Tuning a minibinder against a bdelloid dynein light chain

The target was a dynein light chain from Bdelloidea, the bdelloid rotifers. The site lay along one of its beta strands, with a helix on one side and more sheet and loops on the other.

Target sequence: MESGIMFQDTMSKWNIVTQLSGITDTMRTNILSTLRTSIETHGSSKAMEVCKNTKTWLDETYGEYWCVIVGAAGESSSYCSYFDNMFLAVEESGLKWRITVFKQAIA

The 69-residue starting binder: MSESDESFIEVSASAKDATVYAYKDEDGIRIFYKRNGDESEFRSKEEFLAVFKKEPPEAIALILFLLSE

Computed backbone of the complex, before any changes:
Amino acid sequence: MESGIMFQDTMSKWNIVTQLSGITDTMRTNILSTLRTSIETHGSSKAMEVCKNTKTWLDETYGEYWCVIVGAAGESSSYCSYFDNMFLAVEESGLKWRITVFKQAIA
Amino acid sequence: MSESDESFIEVSASAKDATVYAYKDEDGIRIFYKRNGDESEFRSKEEFLAVFKKEPPEAIALILFLLSE
Repeated sequence: MESGIMFQDTMSKWNIVTQLSGITDTMRTNILSTLRTSIETHGSSKAMEVCKNTKTWLDETYGEYWCVIVGAAGESSSYCSYFDNMFLAVEESGLKWRITVFKQAIA
Repeated sequence: MSESDESFIEVSASAKDATVYAYKDEDGIRIFYKRNGDESEFRSKEEFLAVFKKEPPEAIALILFLLSE
């Protein structure tokens, strides 16, 4: 323990809330890594920047029309259609954020 | 360690040629619509649709539905 240090880093882990079959384990790992990097880059005070960054990355990596939702953990949201069951919901326990990503079905 | 009792929703999504960013907090909703380098801000679904009524993008409708809870 660094007793002379005033600050503590209590980074927590991801809790997988829902992962539908269109999100592979590899995709989940990549998405979580991107989310962590985005949070570290933009800071926990700007969830919208995390949303924008993550959506841009998803659109570039897995094709267009991703939706990214960041909210307080424990909040409920209604979800509509998803393309090929590409839906992932996770919670970041340190920030108490619920992050949902899915690829929209464009009619 | 930390407890959060704040309520917030931040959303980003795209339609075919446009991107929407939206959030909802205690003061209400804000919608940012970006298309062809132009970005506009709206404070309600009705205000947004009044300007962009030829854009019936399901992505935007979905976002507004999620924000309306």

The binder's first strand paired with the target's through backbone hydrogen bonds, from binder Phe8, Glu10 and Ser12 to target Ala72, Val70 and Val68. Its second strand faced the target helix at Met48 and Lys52, and its second helix lay near target Ile69, Tyr79 and Phe102.

All structures and effects here were computed, by comparing predicted interfaces, and none was measured. Each mutant of the binder was built from, and compared with, the best design up to that point, called the reference.

1. Ile9, in the binder's first strand, was changed to Arg. It had only grazed target Ile69, Val70 and Gly71. The predicted effect was negative, and the mutant had no reliable docked position. A charged side chain probably suited this nonpolar spot poorly, and Arg also favors a strand less than Ile does. The starting design remained the reference.

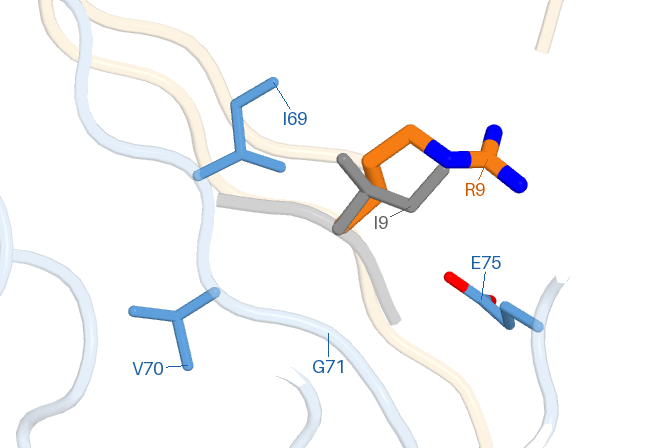
Ile9 to Arg beside target Ile69, Val70, Gly71 and Glu75, with the old side chain in gray, the new one in orange and target residues in blue. These views use one predicted model apiece and draw its polar contacts as dashes; some don't hold up in repeat predictions, and the text doesn't count them.

2. This mutant combined Val11 to Ile and Lys16 to Pro. Val11 had packed against target Ile69, while Lys16, in the loop after the first strand, had brushed target Tyr65. The pair was expected to help and became the reference. Ile11 kept the Ile69 contact and Pro16 rested on target Ile106. Binder Ile9, Ser14 and Leu62 also gained packing on target Ile69, Tyr65 and Tyr82, respectively. A fuller hydrophobic side chain and a stiffer loop could each have contributed.

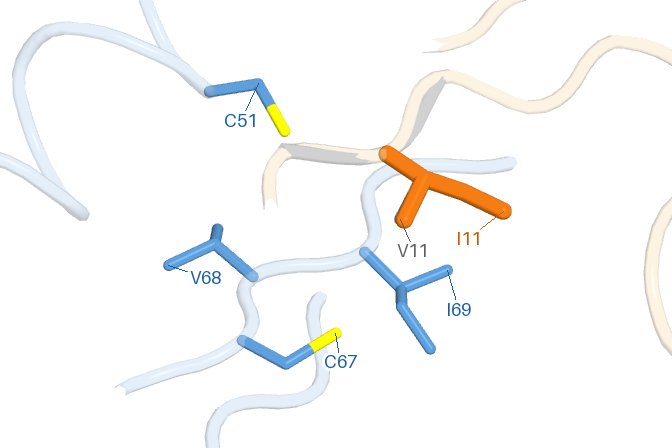
Val11 to Ile, with target Cys51, Cys67, Val68 and Ile69.

3. Ser14 went to Gln and Leu66 to Pro. Ser14 had hydrogen bonded to target Lys55 and Gln104 and packed on Tyr65, whereas Leu66, in the second helix, had only just reached target Ile69. Together they were expected to hurt. No dependable complex emerged, and both were dropped. Proline may have disturbed the helix, or Gln may have been too long for the serine's hydrogen bonds.

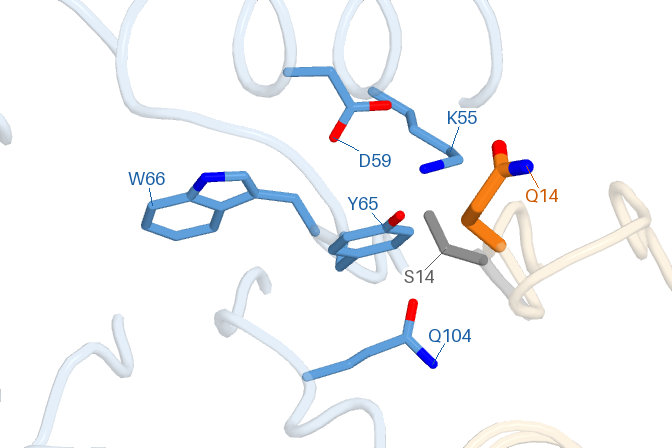
Ser14 to Gln, with target Lys55, Asp59, Tyr65, Trp66 and Gln104.

4. Glu10 to Pro came with Ala15 to Arg, both in the first strand. Glu10 had packed on target Ala47, Met48 and Cys51 and paired its backbone with Val70, while Ala15 had lightly touched target Tyr65 and Ile106. The predicted effect was strongly negative, leaving the binder's placement uncertain and the reference unchanged. Proline has no backbone NH to donate, so broken strand pairing was a likely cause, although Arg15 may have added to it.

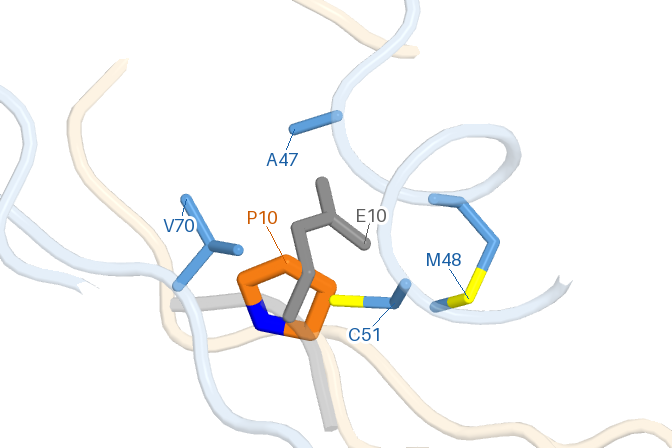
Glu10 to Pro, with target Ala47, Met48, Cys51 and Val70.

5. The mutations here were Tyr21 to Gly, Glu58 to Tyr and Glu69 to Asp. Tyr21, in the second strand, had packed on target Lys52, and Glu58, in the second helix, on target Phe83. The binder's terminal Glu69 had no stable partner. This set was expected to hurt badly and was discarded, with no trustworthy pose to inspect. Glycine would remove the packing on Lys52 and could loosen the binder's sheet, but its share of the damage was unknown.

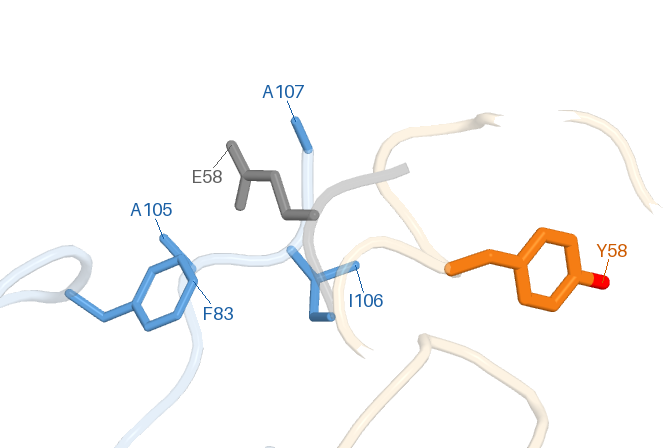
Glu58 to Tyr, overlaid on the earlier design's pose, with target Phe83, Ala105, Ile106 and Ala107.

6. Ala61, in the second helix and without any lasting target contact, became Arg. The predicted effect was positive, and this mutant took over as the reference. Arg61 made no lasting contact either, and binder Leu62 lost its packing on target Tyr82, so the contacts did not explain the gain.

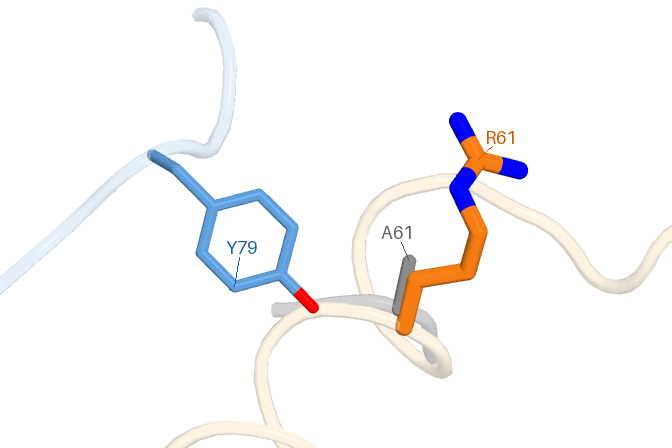
Ala61 to Arg, with target Tyr79.

7. Glu69 to Gln was tested alone, at the binder's end, where the old residue had no regular contact with the target. The predicted effect was neutral, so the reference stayed. Gln69 found no partner, although binder Pro16 picked up packing on target Ile106. The charge of this terminal side chain seemed to matter little.

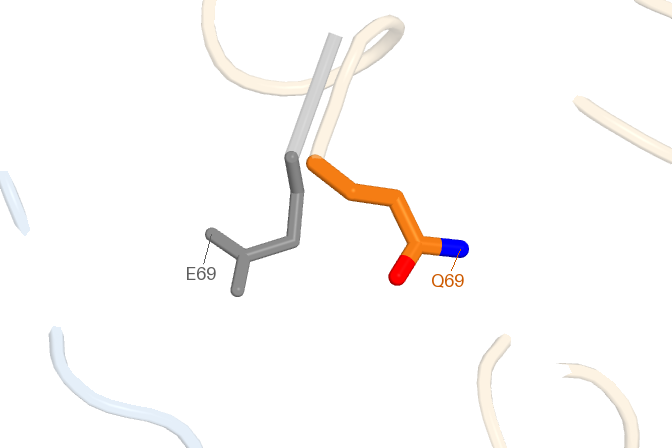
Glu69 to Gln, with no target residue near enough to draw.

8. Ala22 to Ser was combined with Glu58 to Phe and Ile63 to Phe. Ala22, in the second strand, had skimmed target Met48, Glu58 had skimmed target Ser81, and Ile63, in the second helix, had no consistent contact. The predicted effect was very negative, and the mutant, which could not be docked with confidence, was set aside. Since these residues had offered the target so little, disturbed packing within the binder was one possible reason.

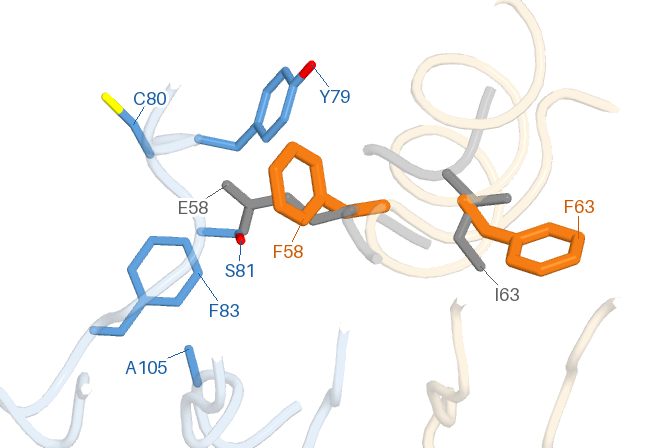
Glu58 to Phe and Ile63 to Phe, with target Tyr79, Cys80, Ser81, Phe83 and Ala105.

9. Tyr21 went to Glu, Pro56 to Phe and Glu69 to Gln. Tyr21 had lain against target Met48 and Lys52, and the other two, both in loops, had made no steady contact. The combination was expected to help, and all three were carried forward. Glu21 still packed on Met48 and Lys52, Gln69 hydrogen bonded to target Ser77, and Phe56 had no stable partner. Binder Glu10 traded packing on target Ala47 for a hydrogen bond to the Met48 backbone, Ser12 shifted from target Lys55 to Lys52, and Ile9 eased off target Ile69. An acid beside Lys52 was a plausible benefit, particularly as the binder's own Lys34 now sat close to that positive charge, but it was not isolated here.

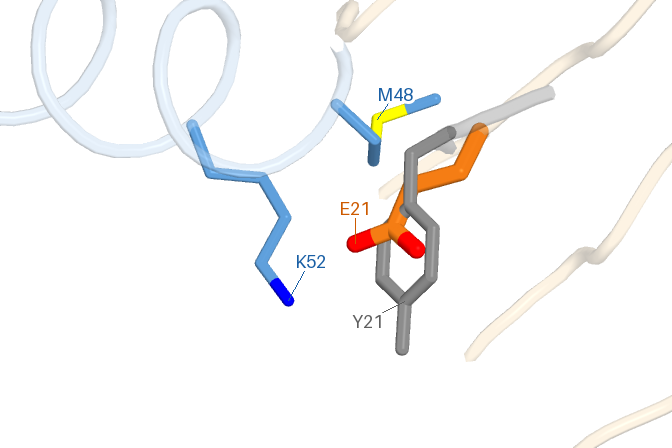
Tyr21 to Glu, with target Met48 and Lys52.

10. Phe8 to Leu was paired with Phe65 to Ser. Phe8 had packed on target Val70, Gly71, Ala72 and Trp97 while pairing with the Ala72 backbone, and binder Phe65, in the second helix, had packed on target Tyr79. The mutations were expected to hurt a great deal and were not kept. The prediction settled on no clear pose. Leu may have covered the Trp97 patch less well than a flat ring, though the loss of Phe65 could not be separated from that.

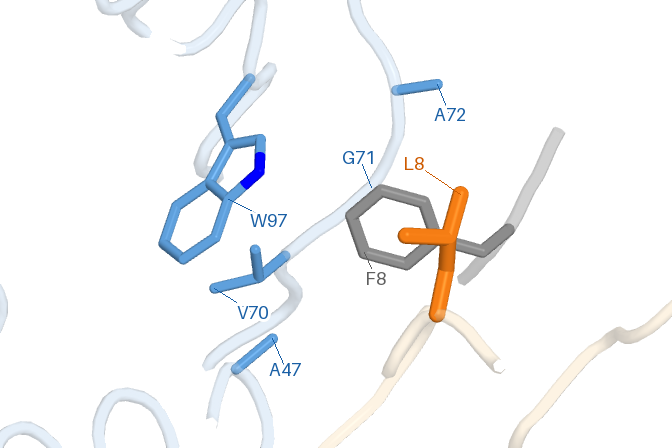
Phe8 to Leu, overlaid on the earlier design's pose, with target Ala47, Val70, Gly71, Ala72 and Trp97.

11. Phe8 and Leu62 both became Trp. Phe8 had occupied the patch from target Val70 to Ala72 and Trp97, and Leu62, in the second helix, had touched target Phe102. The predicted effect was positive, making this the reference. Trp8 kept the old contacts and reached target Ala47, while Trp62 spread over target Cys67, Ile69, Tyr82 and Phe102. Binder Glu21 also formed a salt bridge with target Lys52, Lys34 no longer crowded that charge, and Ala59 packed on target Ile106. The larger rings probably buried more hydrophobic surface, though neither was tested alone.

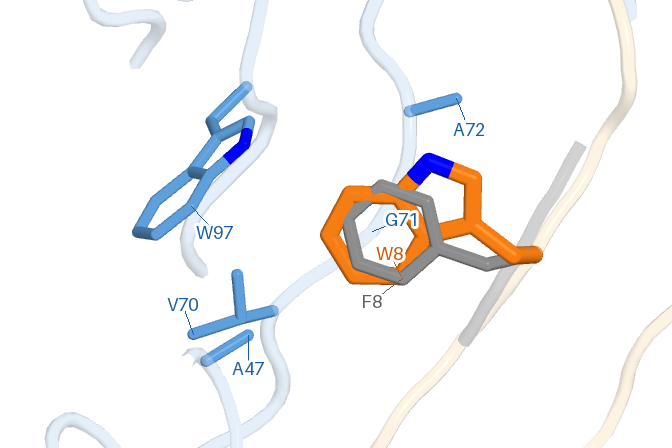
Phe8 to Trp, with target Ala47, Val70, Gly71, Ala72 and Trp97.

12. This mutant carried Ser12 to Ala, Glu21 to Lys and Leu66 to Ile. Ser12 had packed on target Cys51 and Lys52, Glu21 had held the Lys52 salt bridge and touched Met48, and Leu66 had grazed target Ile69. The predicted effect was strongly negative, and the reference stood. Ala12 kept its backbone pairing and packed on Cys51 and Lys55, and Ile66 packed on Ile69, but Lys21 retained only Met48. Binder Tyr23 also lost target Met48, and Trp62 lost target Cys67. Reversing the charge opposite Lys52 was the likeliest culprit among the three.

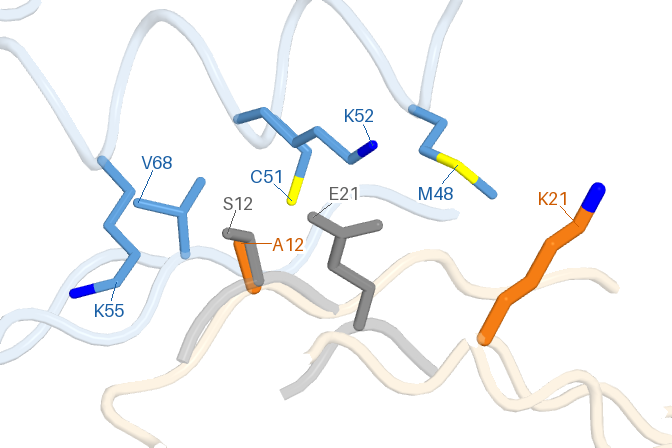
Ser12 to Ala and Glu21 to Lys, with target Met48, Cys51, Lys52, Lys55 and Val68.

13. Pro16 to Val came with Trp62 to Asp. Pro16 had rested on target Ile106, and Trp62 on target Cys67, Ile69, Tyr82 and Phe102. These were expected to hurt severely, and neither was retained. Val16 only brushed target Tyr65 and Ile106, and Asp62 scarcely reached target Tyr79. A short, charged side chain could hardly replace a large ring on that hydrophobic surface, which probably accounted for much of the loss.

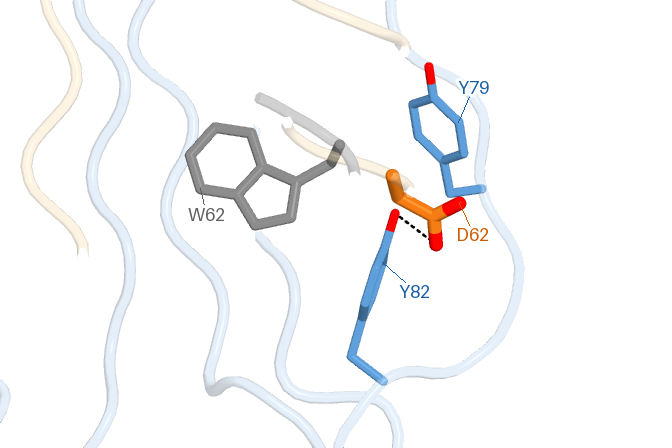
Trp62 to Asp, with the old binder overlaid on the new pose, beside target Tyr79 and Tyr82.

14. Ala22, which had made only glancing contact with target Met48, was changed to Pro. The predicted effect was sharply negative, with no credible docking, so Ala stayed. Proline likely distorted the second strand, which presented binder Glu21 and Tyr23 to the target helix.

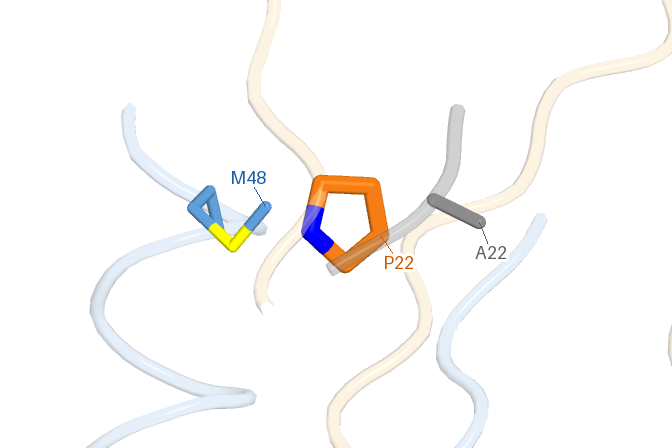
Ala22 to Pro, with target Met48.

15. Ile9 went to Asn and Glu10 to Trp. Ile9 had packed on target Ile69, and Glu10 had packed on target Met48, hydrogen bonded to its backbone and paired with Val70. The pair was expected to hurt greatly and was dropped. The modelled pose was unreliable. Asn is polar and a poor strand former, while Trp may have been too bulky next to the target helix, so either could have been responsible.

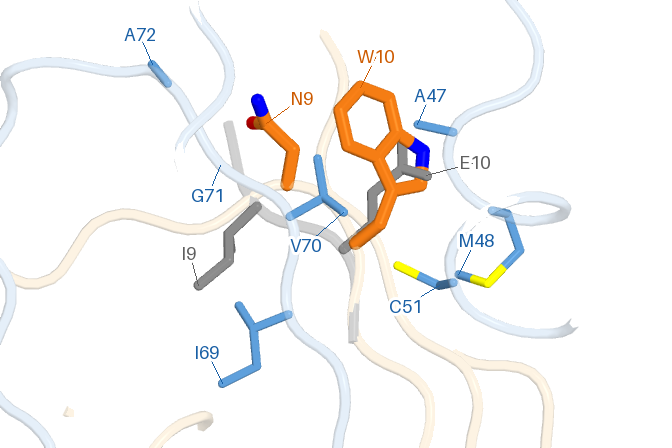
Glu10 to Trp and Ile9 to Asn, with target Ala47, Met48, Cys51, Ile69, Val70, Gly71 and Ala72.

16. Ala22, at the fringe of target Met48, became Lys. This was expected to hurt a lot, and the reference was kept. Lys22 hardly touched Met48 either, but binder Glu10 exchanged its Met48 hydrogen bond for packing on Ala47, Ala59 lost target Ile106, and Trp62 lost target Cys67. Such scattered changes suggested an indirect effect, perhaps because the binder's own fold needed a small nonpolar residue here. That would also fit the Ser and Pro results.

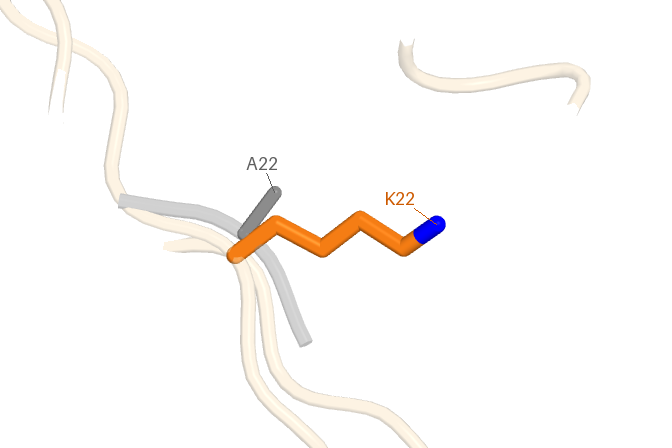
Ala22 to Lys, with no target residue within drawing range.

17. Ser12 to Tyr, Ala15 to Val and Phe65 to Asp were made together. Ser12 had packed on target Cys51 and Lys52, Ala15 had just touched target Ile106, and binder Phe65 by then had no steady contact. The predicted effect was positive, and this became the reference. Tyr12 kept the Val68 backbone pairing and stretched across target Met48, Cys51, Lys52 and Lys55. Val15 lightly touched target Tyr65, Gln104 and Ile106, Asp65 had no partner, and Ala59 lost its packing on Ile106. The tyrosine, lying along the nonpolar parts of those helix side chains, was the most plausible contributor, though it was not tested separately.

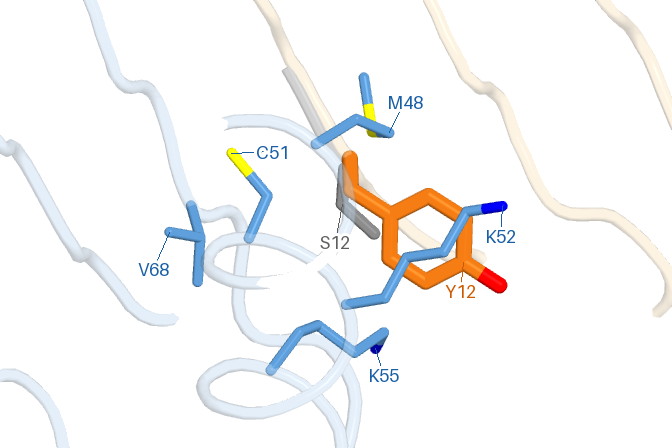
Ser12 to Tyr, with target Met48, Cys51, Lys52, Lys55 and Val68.

18. The mutations were Ile9 to Leu, Thr19 to Glu and Ala59 to Leu. Ile9 had grazed target Ile69, Val70 and Gly71, Thr19 in the second strand had no lasting contact, and Ala59 in the second helix had grazed target Gln104 and Ile106. They were expected to make little difference and were not adopted. Leu9 and Glu19 behaved like their predecessors, while Leu59 packed on target Phe102 and Gln104. That gain may have been cancelled as binder Trp62 lost Cys67 and a hydrogen bond to Gln104, and Leu66 lost target Tyr79.

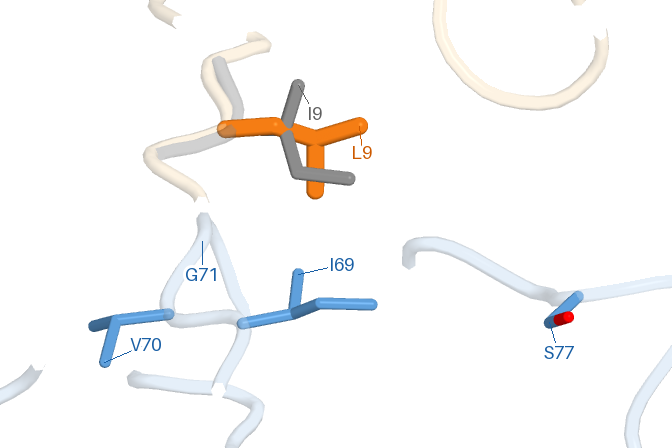
Ile9 to Leu, with target Ile69, Val70, Gly71 and Ser77.

19. Glu21, which had packed on target Met48 and Lys52 and formed a salt bridge with the latter, became Gln. The predicted effect was negative, so Glu stayed. Gln21 touched only Met48. Binder Val15 gained packing on target Ile106, but Glu10 and Tyr23 lost interactions with Met48, and Trp62 lost its Gln104 hydrogen bond. Since Gln is nearly the same size as Glu, this single mutation pointed to the negative charge itself as useful.

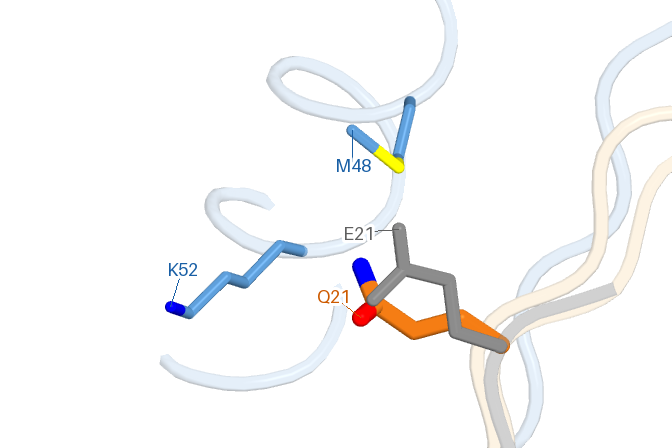
Glu21 to Gln, with target Met48 and Lys52.

The best design was mutant 17, which had a confidently modelled interface and was predicted to be far better than the start. It carried Trp8, Ile11, Tyr12, Val15, Pro16, Glu21, Phe56, Arg61, Trp62, Asp65 and Gln69.

Its sequence: MSESDESWIEIYASVPDATVEAYKDEDGIRIFYKRNGDESEFRSKEEFLAVFKKEFPEAIRWILDLLSQ

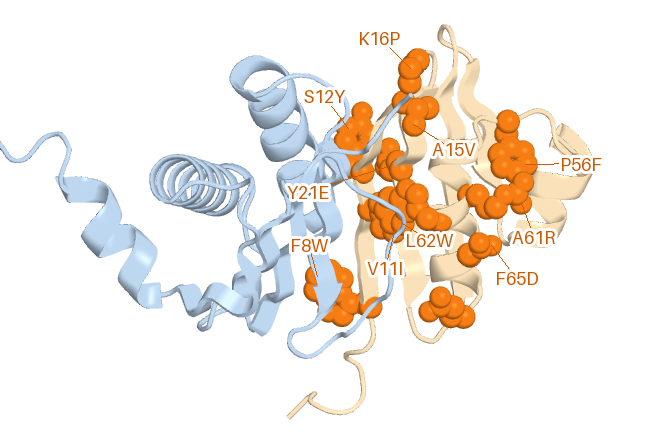
The whole final complex, with the target in pale blue, the binder in pale orange and side chains that differ from the start as orange spheres.

The predictions favored a binder strand whose positions 8, 10 and 12 paired with the backbone of target Ala72, Val70 and Val68. Along it, they favored large aromatics, with Trp8 by target Trp97 and Tyr12 against the target helix, and a hydrophobic Ile11 on target Ile69. Binder Ser7, Glu10 and Ser14 supplied hydrogen bonds to target Glu75, the Met48 backbone and Lys55, and Pro16 sat on target Tyr65 and Ile106. Beyond that strand, they favored an acid at binder position 21 facing target Lys52, and a large ring at 62 over target Cys67, Ile69 and Phe102. Much of this support came from combined mutations, with the charge at 21 having the cleanest test.

The predictions argued against proline within the binder's strands, charged or polar residues at 9, a neutral amide or positive charge at 21, and a small acid at 62. They also favored leaving Ala22 alone, even though it scarcely met the target.